The target is an arylamine N-acetyltransferase from Megamimivirinae.

Target sequence: MLALLQHLMIEFISNHAFSNKDYFTKNNLPDFQPDLIIRKTMTHKYGICMELNYIFCDILQRNGFDSRLIKCYKLNPKTNEFYDIYHLAIIVEISRIKYFVDVGFGEYFVEPVLLVNGKKTGNISVKNIPESCDNYSMYDLLIDSVLILRIVDSAVDVQDINKNYCKFFSSKPCDFPLCRILFERIYNPLTGTFDVVKSTCKL

Starting minibinder sequence: MSLEEIERLYSRFLKFLSPEERKSQRKIMRKNIRAYYGFNKNDPDDEKISDEDLYAIFSFLLLLKALQRFINEESR

In silico complex, binder last:
């Protein structure tokens, strides 16, 4: 199951680009409607984290994986506080072992990340958060000692995703990095790299 | 891809699974094959394909490519 999960990730990220261009062109849907998001992403083969990881989580569930959508937070380096807008990603459990799965980040993630304290997957390190608390586990993912994501292992529903989706598309450039810069990446399995998408970029 | 090739891919993949995983995956494989060949049998001109059916085909085609990659890597 773990090896199939990795191959599903590779096929997905090789055929679907991360792109935030809809923020700049105002081509986004008015809200997060799962059936319309699925059709849009299948047709255009690009999306943001909420679109790509939503679809991939559903594909995993259809194929017998125990998967759930979860929130991740990026650190604002200027304020040392987490951004209010969250990143949507996936936890997959295989034989009671938790793996972080992300097909909607546009870099770093090409295989399931083992969520065990002090373990590495490629160059990605995992740290359990000691103050993790009442009803859920939390993890930090680091690359070269830089915090990339704080993961909260609590399942998220579509209503919460919709709030975050609408917040992202109504955000100002000062509120979030992906509201300032066009970022478009697709995985190249021949080179093992995320490449800049060579499509027409119209801002 | 033919039904025989799809069944061969699944059969090779199942050999790498635990008994519990095999049982679960056989049910999913039968469901996927039935859905995929049901669509191909009924509509060459797409006028009656629902969004759910299109998504099921998409999901299954992604799975088949992943299985082929898995088997190719295990054959090295």
């Amino acid at each position: 199951m773990l090896a199939l999960l990795q191959h599903l990730m590779i096929e997905f990220i090789s055929n679907h680009a991360f792109s935030n261009k809809d923020y700049f062109t105002k081509n986004n849907l008015p809200d997060f409607q799962p059936d319309l998001i699925i059709r849009k992403t299948m047709t255009h083969k690009y999306g943001i984290c909420m679109e790509l990881n939503y679809i991939f989580c559903d594909i995993l569930q259809r194929n017998g994986f125990d998967s759930r959508l979860i929130k991740c937070y990026k650190l604002n380096p200027k304020t040392n506080e987490f951004y209010d807008i969250y990143h949507l990603a996936i936890i997959v459990e295989i034989s009671r072992i938790k793996y972080f799965v992300d097909v909607g980040f546009g870099e770093y993630f090409v295989e399931p990340v083992l969520l065990v304290n002090g373990k590495k997957t490629g160059n990605i390190s995992v740290k359990n958060i000691p103050e993790s608390c009442d009803n859920y586990s939390m993890y930090d993912l680091l690359i070269d000692s830089v915090l990339i994501l704080r993961i909260v292992d609590s399942a998220v529903d579509v209503q919460d995703i919709n709030k975050n989706y609408c917040k992202f598309f109504s955000s100002k450039p000062c509120d979030f990095p992906l509201c300032r810069i066009l970022f478009e990446r697709i995985y190249n399995p021949l080179t093992g790299t995320f490449d800049v998408v060579k499509s027409t970029c119209k801002l | 891809m033919s039904l025989e090739e799809i069944e061969r891919l699944y059969s090779r993949f199942l050999k790498f699974l635990s008994p519990e995983e095999r049982k679960s995956q056989r049910k999913i494989m039968r469901k996927n094959i039935r859905a995929y060949y049901g669509f191909n049998k009924n509509d060459p001109d797409d006028e009656k394909i629902s969004d759910e059916d299109l998504y099921a085909i998409f999901s299954f085609l992604l799975l088949l490519k992943a299985l082929q990659r898995f088997i190719n890597e295990e054959s090295r």

All structures and binding effects here were computed, not measured.

## Candidate 1

Mutant L62->E, L63->I, L67->F and R69->W: predicted binding was greatly diminished, with no reliable pose. In binder helix 3, L62 had sat against target L8, E11, F12 and I59. Putting an acid among hydrophobic residues and beside another acid probably hurt, though R69 also gave up its salt bridge to target E11.

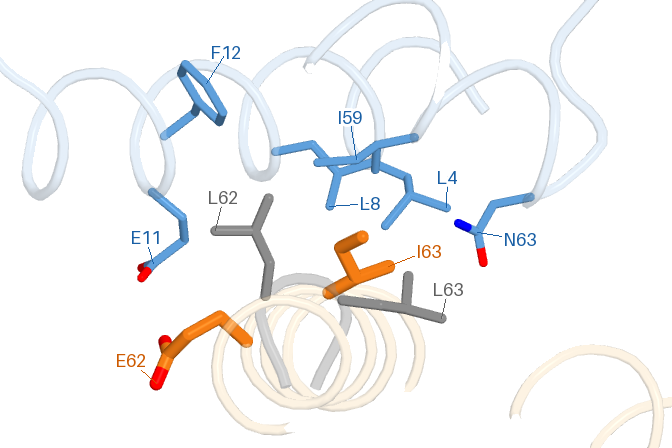
L62->E and L63->I near target L4, L8, E11 and I59, with old side chains gray, new ones orange and target residues blue. Only one of the repeated predictions is pictured each time, with dashes for its possible hydrogen bonds; a bond that most other predictions lack is treated as absent in the text.

## Candidate 2

E21->D, Y55->F, L63->V and E73->Y were worth a look, because together they severely impaired predicted binding. No convincing complex emerged. Binder Y55 had hydrogen-bonded to target D58 and the I55 backbone, which a phenylalanine side chain cannot do, but any of the mutations could have contributed.

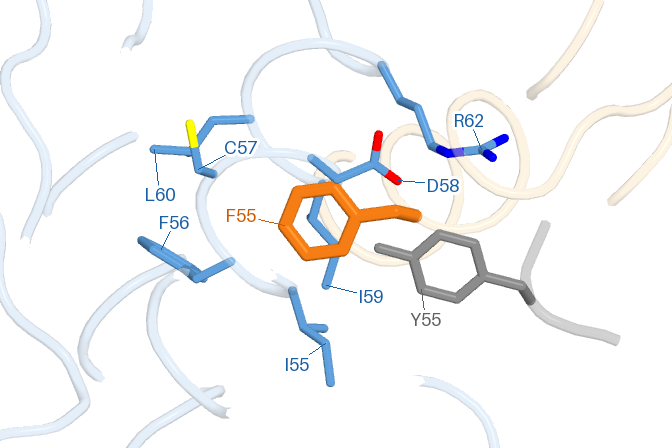
Y55->F overlaid on the earlier pose, near target I55, D58 and R62.

## Candidate 3

Swapping in S59->A, L63->M, K65->R and F70->L gave a weaker predicted binder. M63 reached target L8 and R65 formed a salt bridge with target E11, while position 70 traded target A3 for L4 and binder F58 left target H16. The new contacts apparently did not cover the cost.

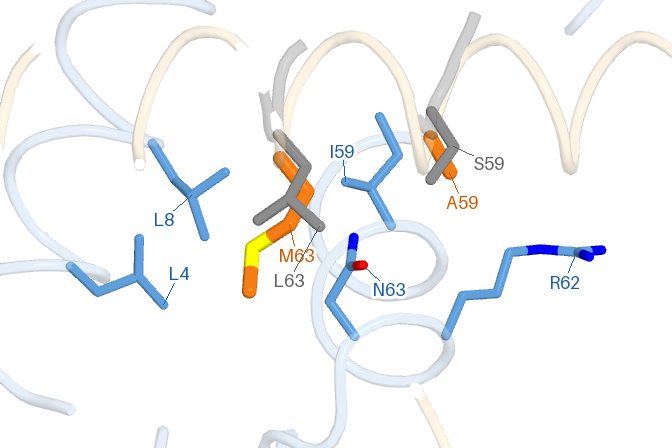
L63->M and S59->A beside target L4, L8, I59 and N63.

## Candidate 4

With D51->I, E52->A, Y55->Q and S59->H, estimated affinity was far below that of the working design, still the starting sequence. The binder could not be placed reliably. Its D51 and E52 had paired with target R39 and R62, so removing both charges along with the Y55 ring plausibly loosened this end of helix 3.

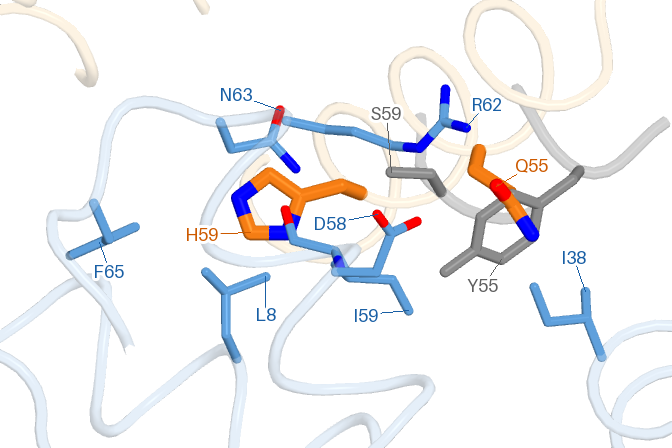
Y55->Q and S59->H overlaid on the earlier pose, near target D58, I59 and R62.

## Candidate 5

For M29->K, the direction of predicted binding was sharply downward, leaving the pose uncertain. M29, in binder helix 2, had no steady target contact, so the interface offered no explanation. A charge here may have disturbed the binder's own packing.

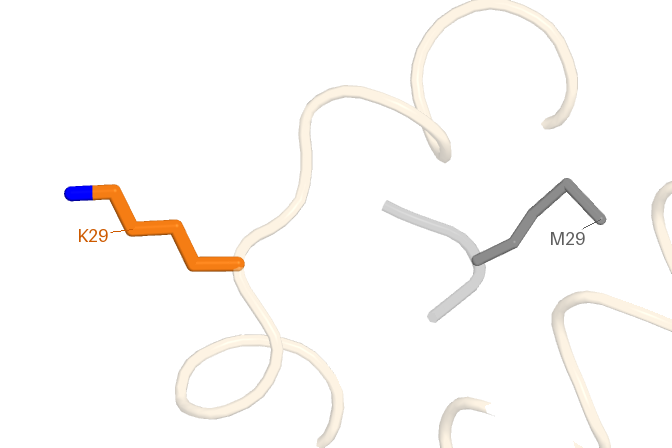
M29->K overlaid on the earlier pose, with no target residue close enough to draw.

## Candidate 6

The F58->Y and L62->I substitutions enhanced predicted affinity, and both entered the working design. Y58 kept target M42 but lost H16 and I59, while I62 only grazed the patch that leucine had packed against. Binder S59 also lost its hydrogen bond to target N63. These sparser contacts did not explain the gain.

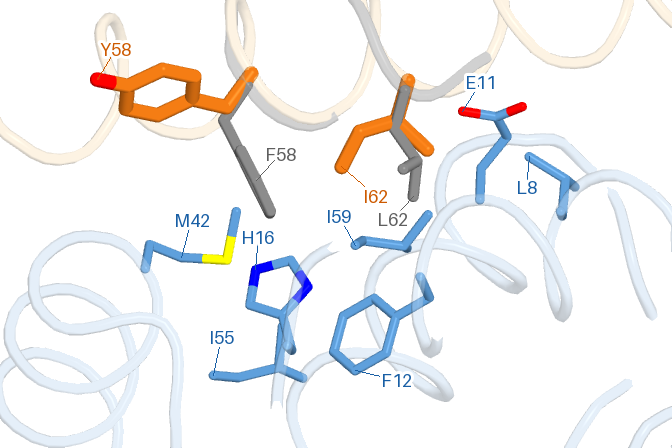
F58->Y and L62->I among target L8, E11, H16, M42 and I59.

## Candidate 7

Mutant Q25->E: modelled binding was greatly diminished. This helix 2 position still touched target M1 but lost its hydrogen bond to the target N63 backbone. Glutamine's amide can donate a hydrogen bond to a carbonyl and charged glutamate cannot, which likely explained the drop.

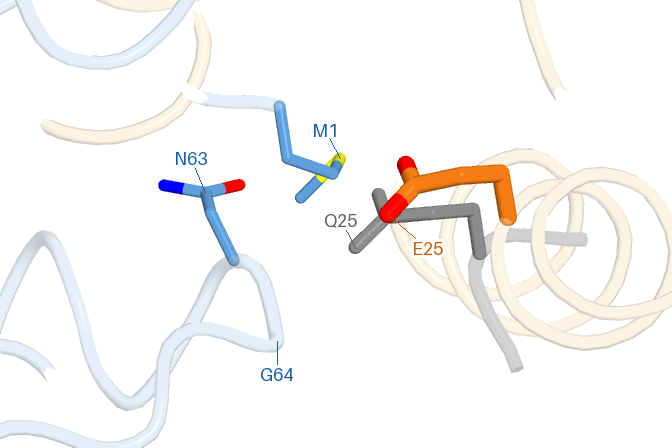
Q25->E beside target M1, N63 and G64.

## Candidate 8

F70->Q deserved a look, because it badly impaired predicted binding. The ring, late in helix 3, had rested on target A3 and H7, and without it there was no dependable pose. A flexible polar amide was presumably a poor substitute for that broad hydrophobic face.

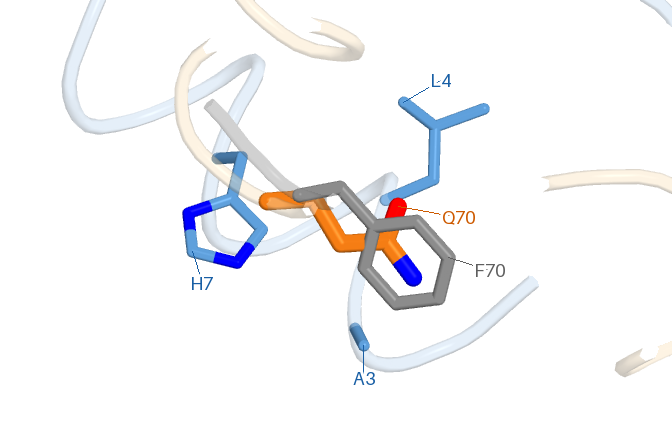
F70->Q near target A3, L4 and H7.

## Candidate 9

With Y55->F, S59->H, I62->F and E73->P swapped in, the binder was predicted to be far weaker and had no trustworthy placement. Larger rings at 59 and 62 may have crowded the surface around target I59. Proline also removed the side chain that hydrogen-bonded to target H7 and could have distorted helix 3.

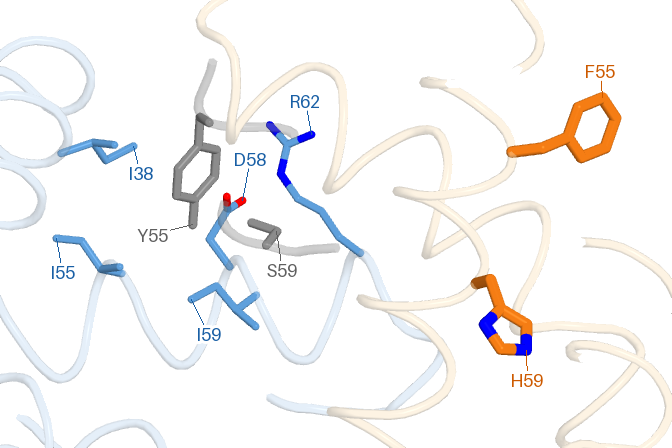
Y55->F and S59->H overlaid on the earlier pose, near target I38, D58 and I59.

## Candidate 10

The F13->P variant's estimated affinity was far lower than the working design's, and its pose was unresolved. F13 had reached from helix 1 to target L4. Proline lacks both the aromatic ring and a backbone NH, so it probably damaged the helix as well as the contact.

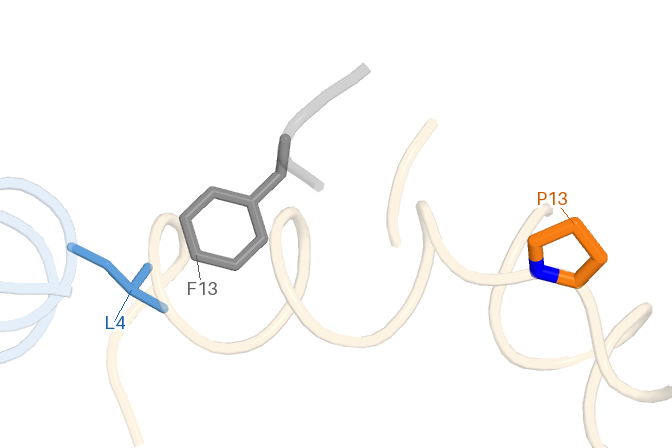
F13->P overlaid on the earlier pose, beside target L4.

## Candidate 11

For F13->Y with L67->F, predicted binding moved downward. Both new side chains still met target L4, but binder Q25 lost its packing against target M1. Extra bulk around target L4 may have shifted the neighboring fit, though neither mutation was tested alone.

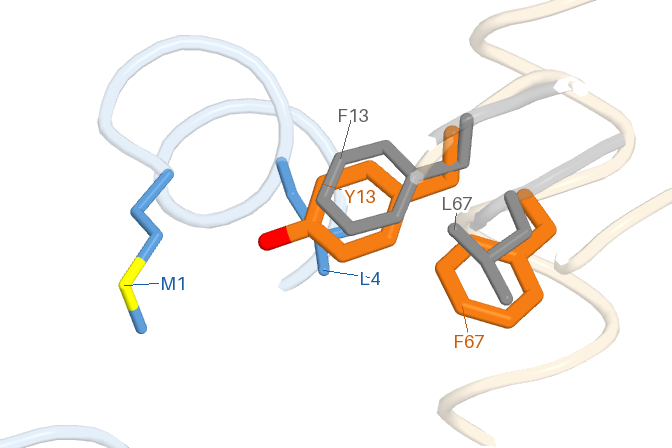
F13->Y and L67->F around target M1 and L4.

## Candidate 12

The R69->A substitution enhanced computed affinity and was carried forward. By this stage the helix 3 arginine lay against target H7 and I10, without its original salt bridge to target E11. Alanine kept the H7 contact, and binder Y58 picked up target I55. A small, helix-favoring residue plausibly served better than a long, flexible one with no charged partner.

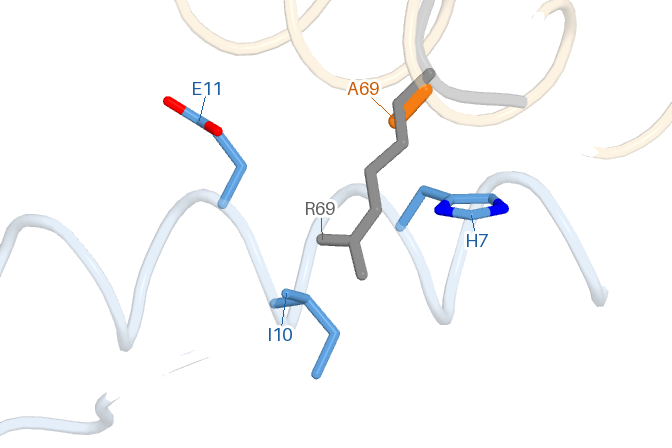
R69->A beside target H7, I10 and E11.

## Candidate 13

Mutant I49->P and K65->G: predicted binding was roughly preserved, and the working design stayed unchanged. Binder loop position 49 had no steady target contact either way. Glycine gave up K65's salt bridge to target E11, suggesting that this pairing contributed little.

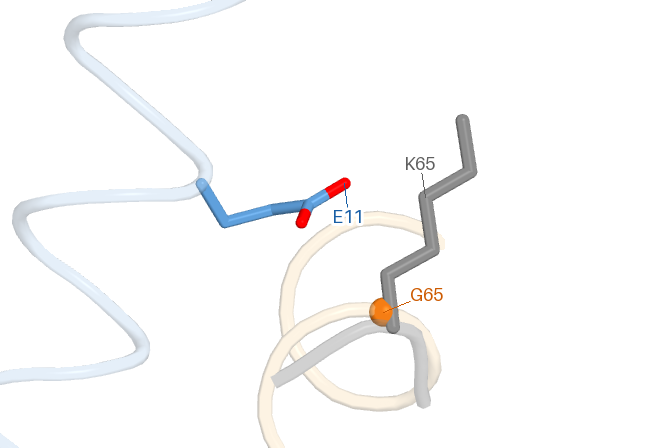
K65->G opposite target E11.

## Candidate 14

K41->R, L63->M, K65->G and E74->K merited a look, because they improved predicted binding, and all joined the working design. M63 kept target L4 and N63 and extended to L8, while binder positions 41 and 74 made no lasting contact. Binder Y55 moved from target I55 and D58 toward D35.

Methionine's reach into the leucine patch was a plausible contributor. However, it was never isolated, and it also appeared in the less favorable candidate 3.

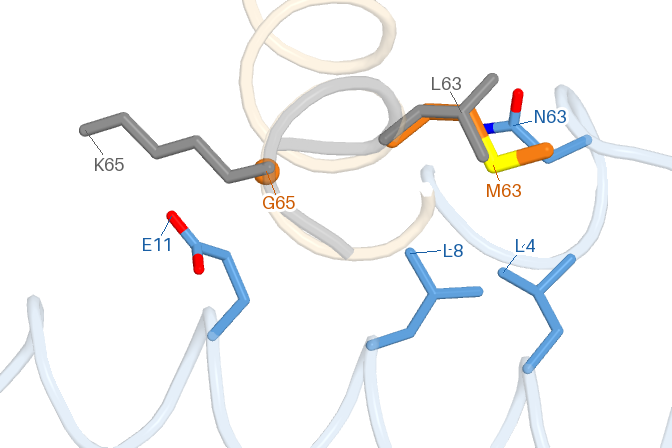
L63->M and K65->G near target L4, L8, E11 and N63.

## Candidate 15

Swapping in L54->I and Y55->K left modelled binding about level, and neither was kept. I54 settled against target M42. K55 replaced tyrosine's hydrogen bonds to target D35 with a salt bridge and still touched target I38, but approached the positive target R62. Gains and penalties may have cancelled.

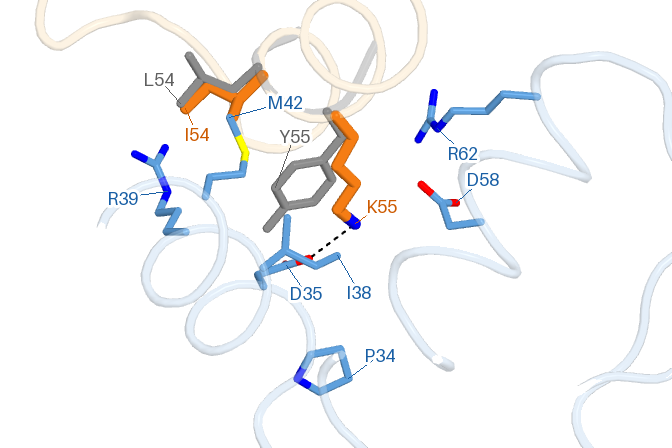
Y55->K and L54->I among target D35, I38, M42 and R62.

## Candidate 16

The L54->S variant's estimated affinity was close to the working design's, and it was not adopted. Leucine had only brushed target R39 and M42, and serine contacted M42. Binder Y55 shifted back toward target D58. Position 54 apparently did not need a large hydrophobic residue.

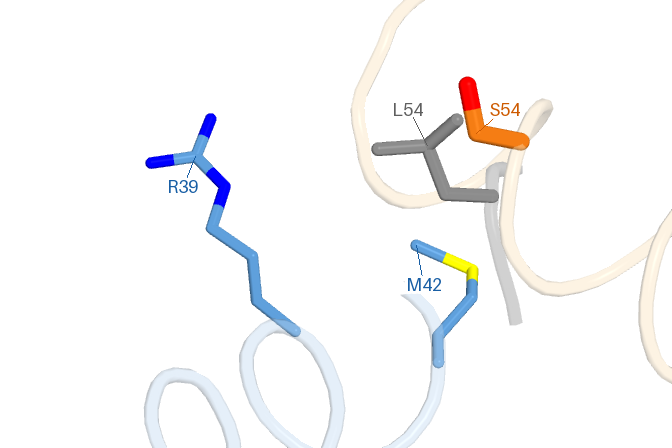
L54->S beside target R39 and M42.

## Candidate 17

For Q25->N, L54->I, M63->S and A66->E, the predicted direction was steeply downward, with no credible complex. Binder A66 had fitted against target H7 and L8, where glutamate was probably too large and polar. Shortening M63 and Q25 could also have cost their contacts with target L8 and the N63 backbone, respectively.

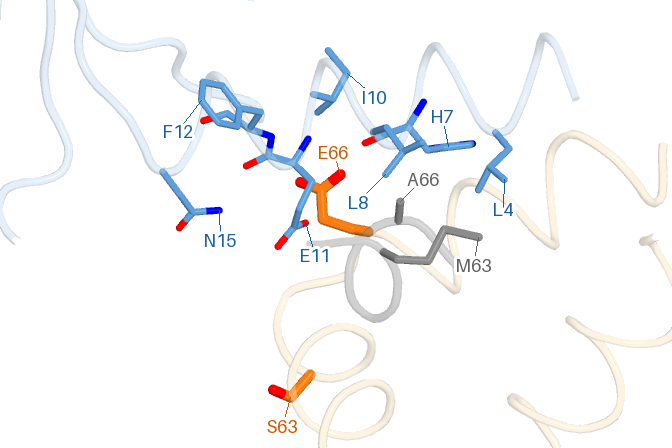
A66->E and M63->S overlaid on the earlier pose, near target L4, H7, L8 and E11.

## Candidate 18

The E52->D and Y58->L substitutions reduced predicted affinity. The shorter acid lost the salt bridge to target R62. Leucine kept target M42 but lacked the hydrogen bond to H16 and the packing against I59 that tyrosine had by then acquired. Lost reach at either position could have been responsible.

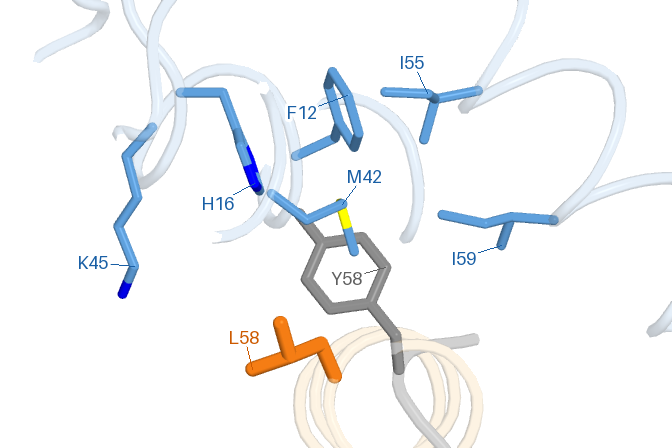
Y58->L among target H16, M42 and I59.

## What the predictions favor

Candidate 14 was the best overall, with predicted binding far better than at the start. It carried K41->R, F58->Y, L62->I, L63->M, K65->G, R69->A and E74->K.

Final sequence: MSLEEIERLYSRFLKFLSPEERKSQRKIMRKNIRAYYGFNRNDPDDEKISDEDLYAIYSFLIMLGALQAFINEKSR

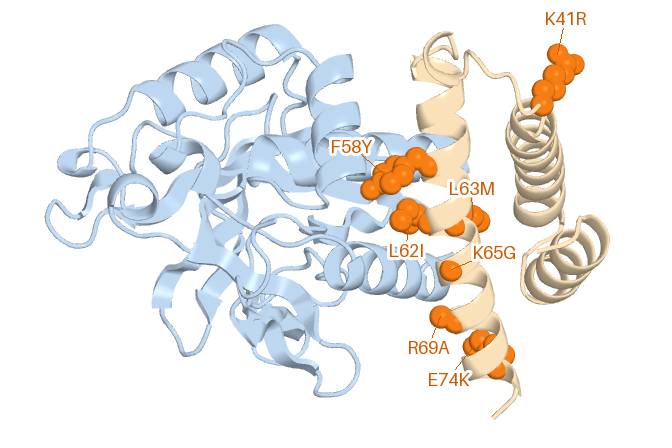
The final complex, with the target pale blue, the binder pale orange and side chains that differ from the start as orange spheres.

The predictions favored a largely hydrophobic face on binder helix 3. Aromatic F70 covered target A3 and H7, small A66 and A69 sat against H7, and M63 reached target L4 and L8, with helix 1's F13 also on L4. Y58 and I62 were preferred as a pair near target M42 and I59.

Around that face, the favored design kept polar partners: binder Q25's amide for the target N63 backbone, E73 for target H7, and acidic D51 and E52 for target R39 and R62. Binder positions 54 and 65 were more forgiving, and 55 accepted lysine alongside L54->I.

The clearest things to avoid, each tested alone, were proline at binder position 13, glutamate at 25, lysine at 29 and glutamine at 70. Acids at 62 or 66 and extra bulk around target L4 also looked unfavorable, though only combined mutations supported that.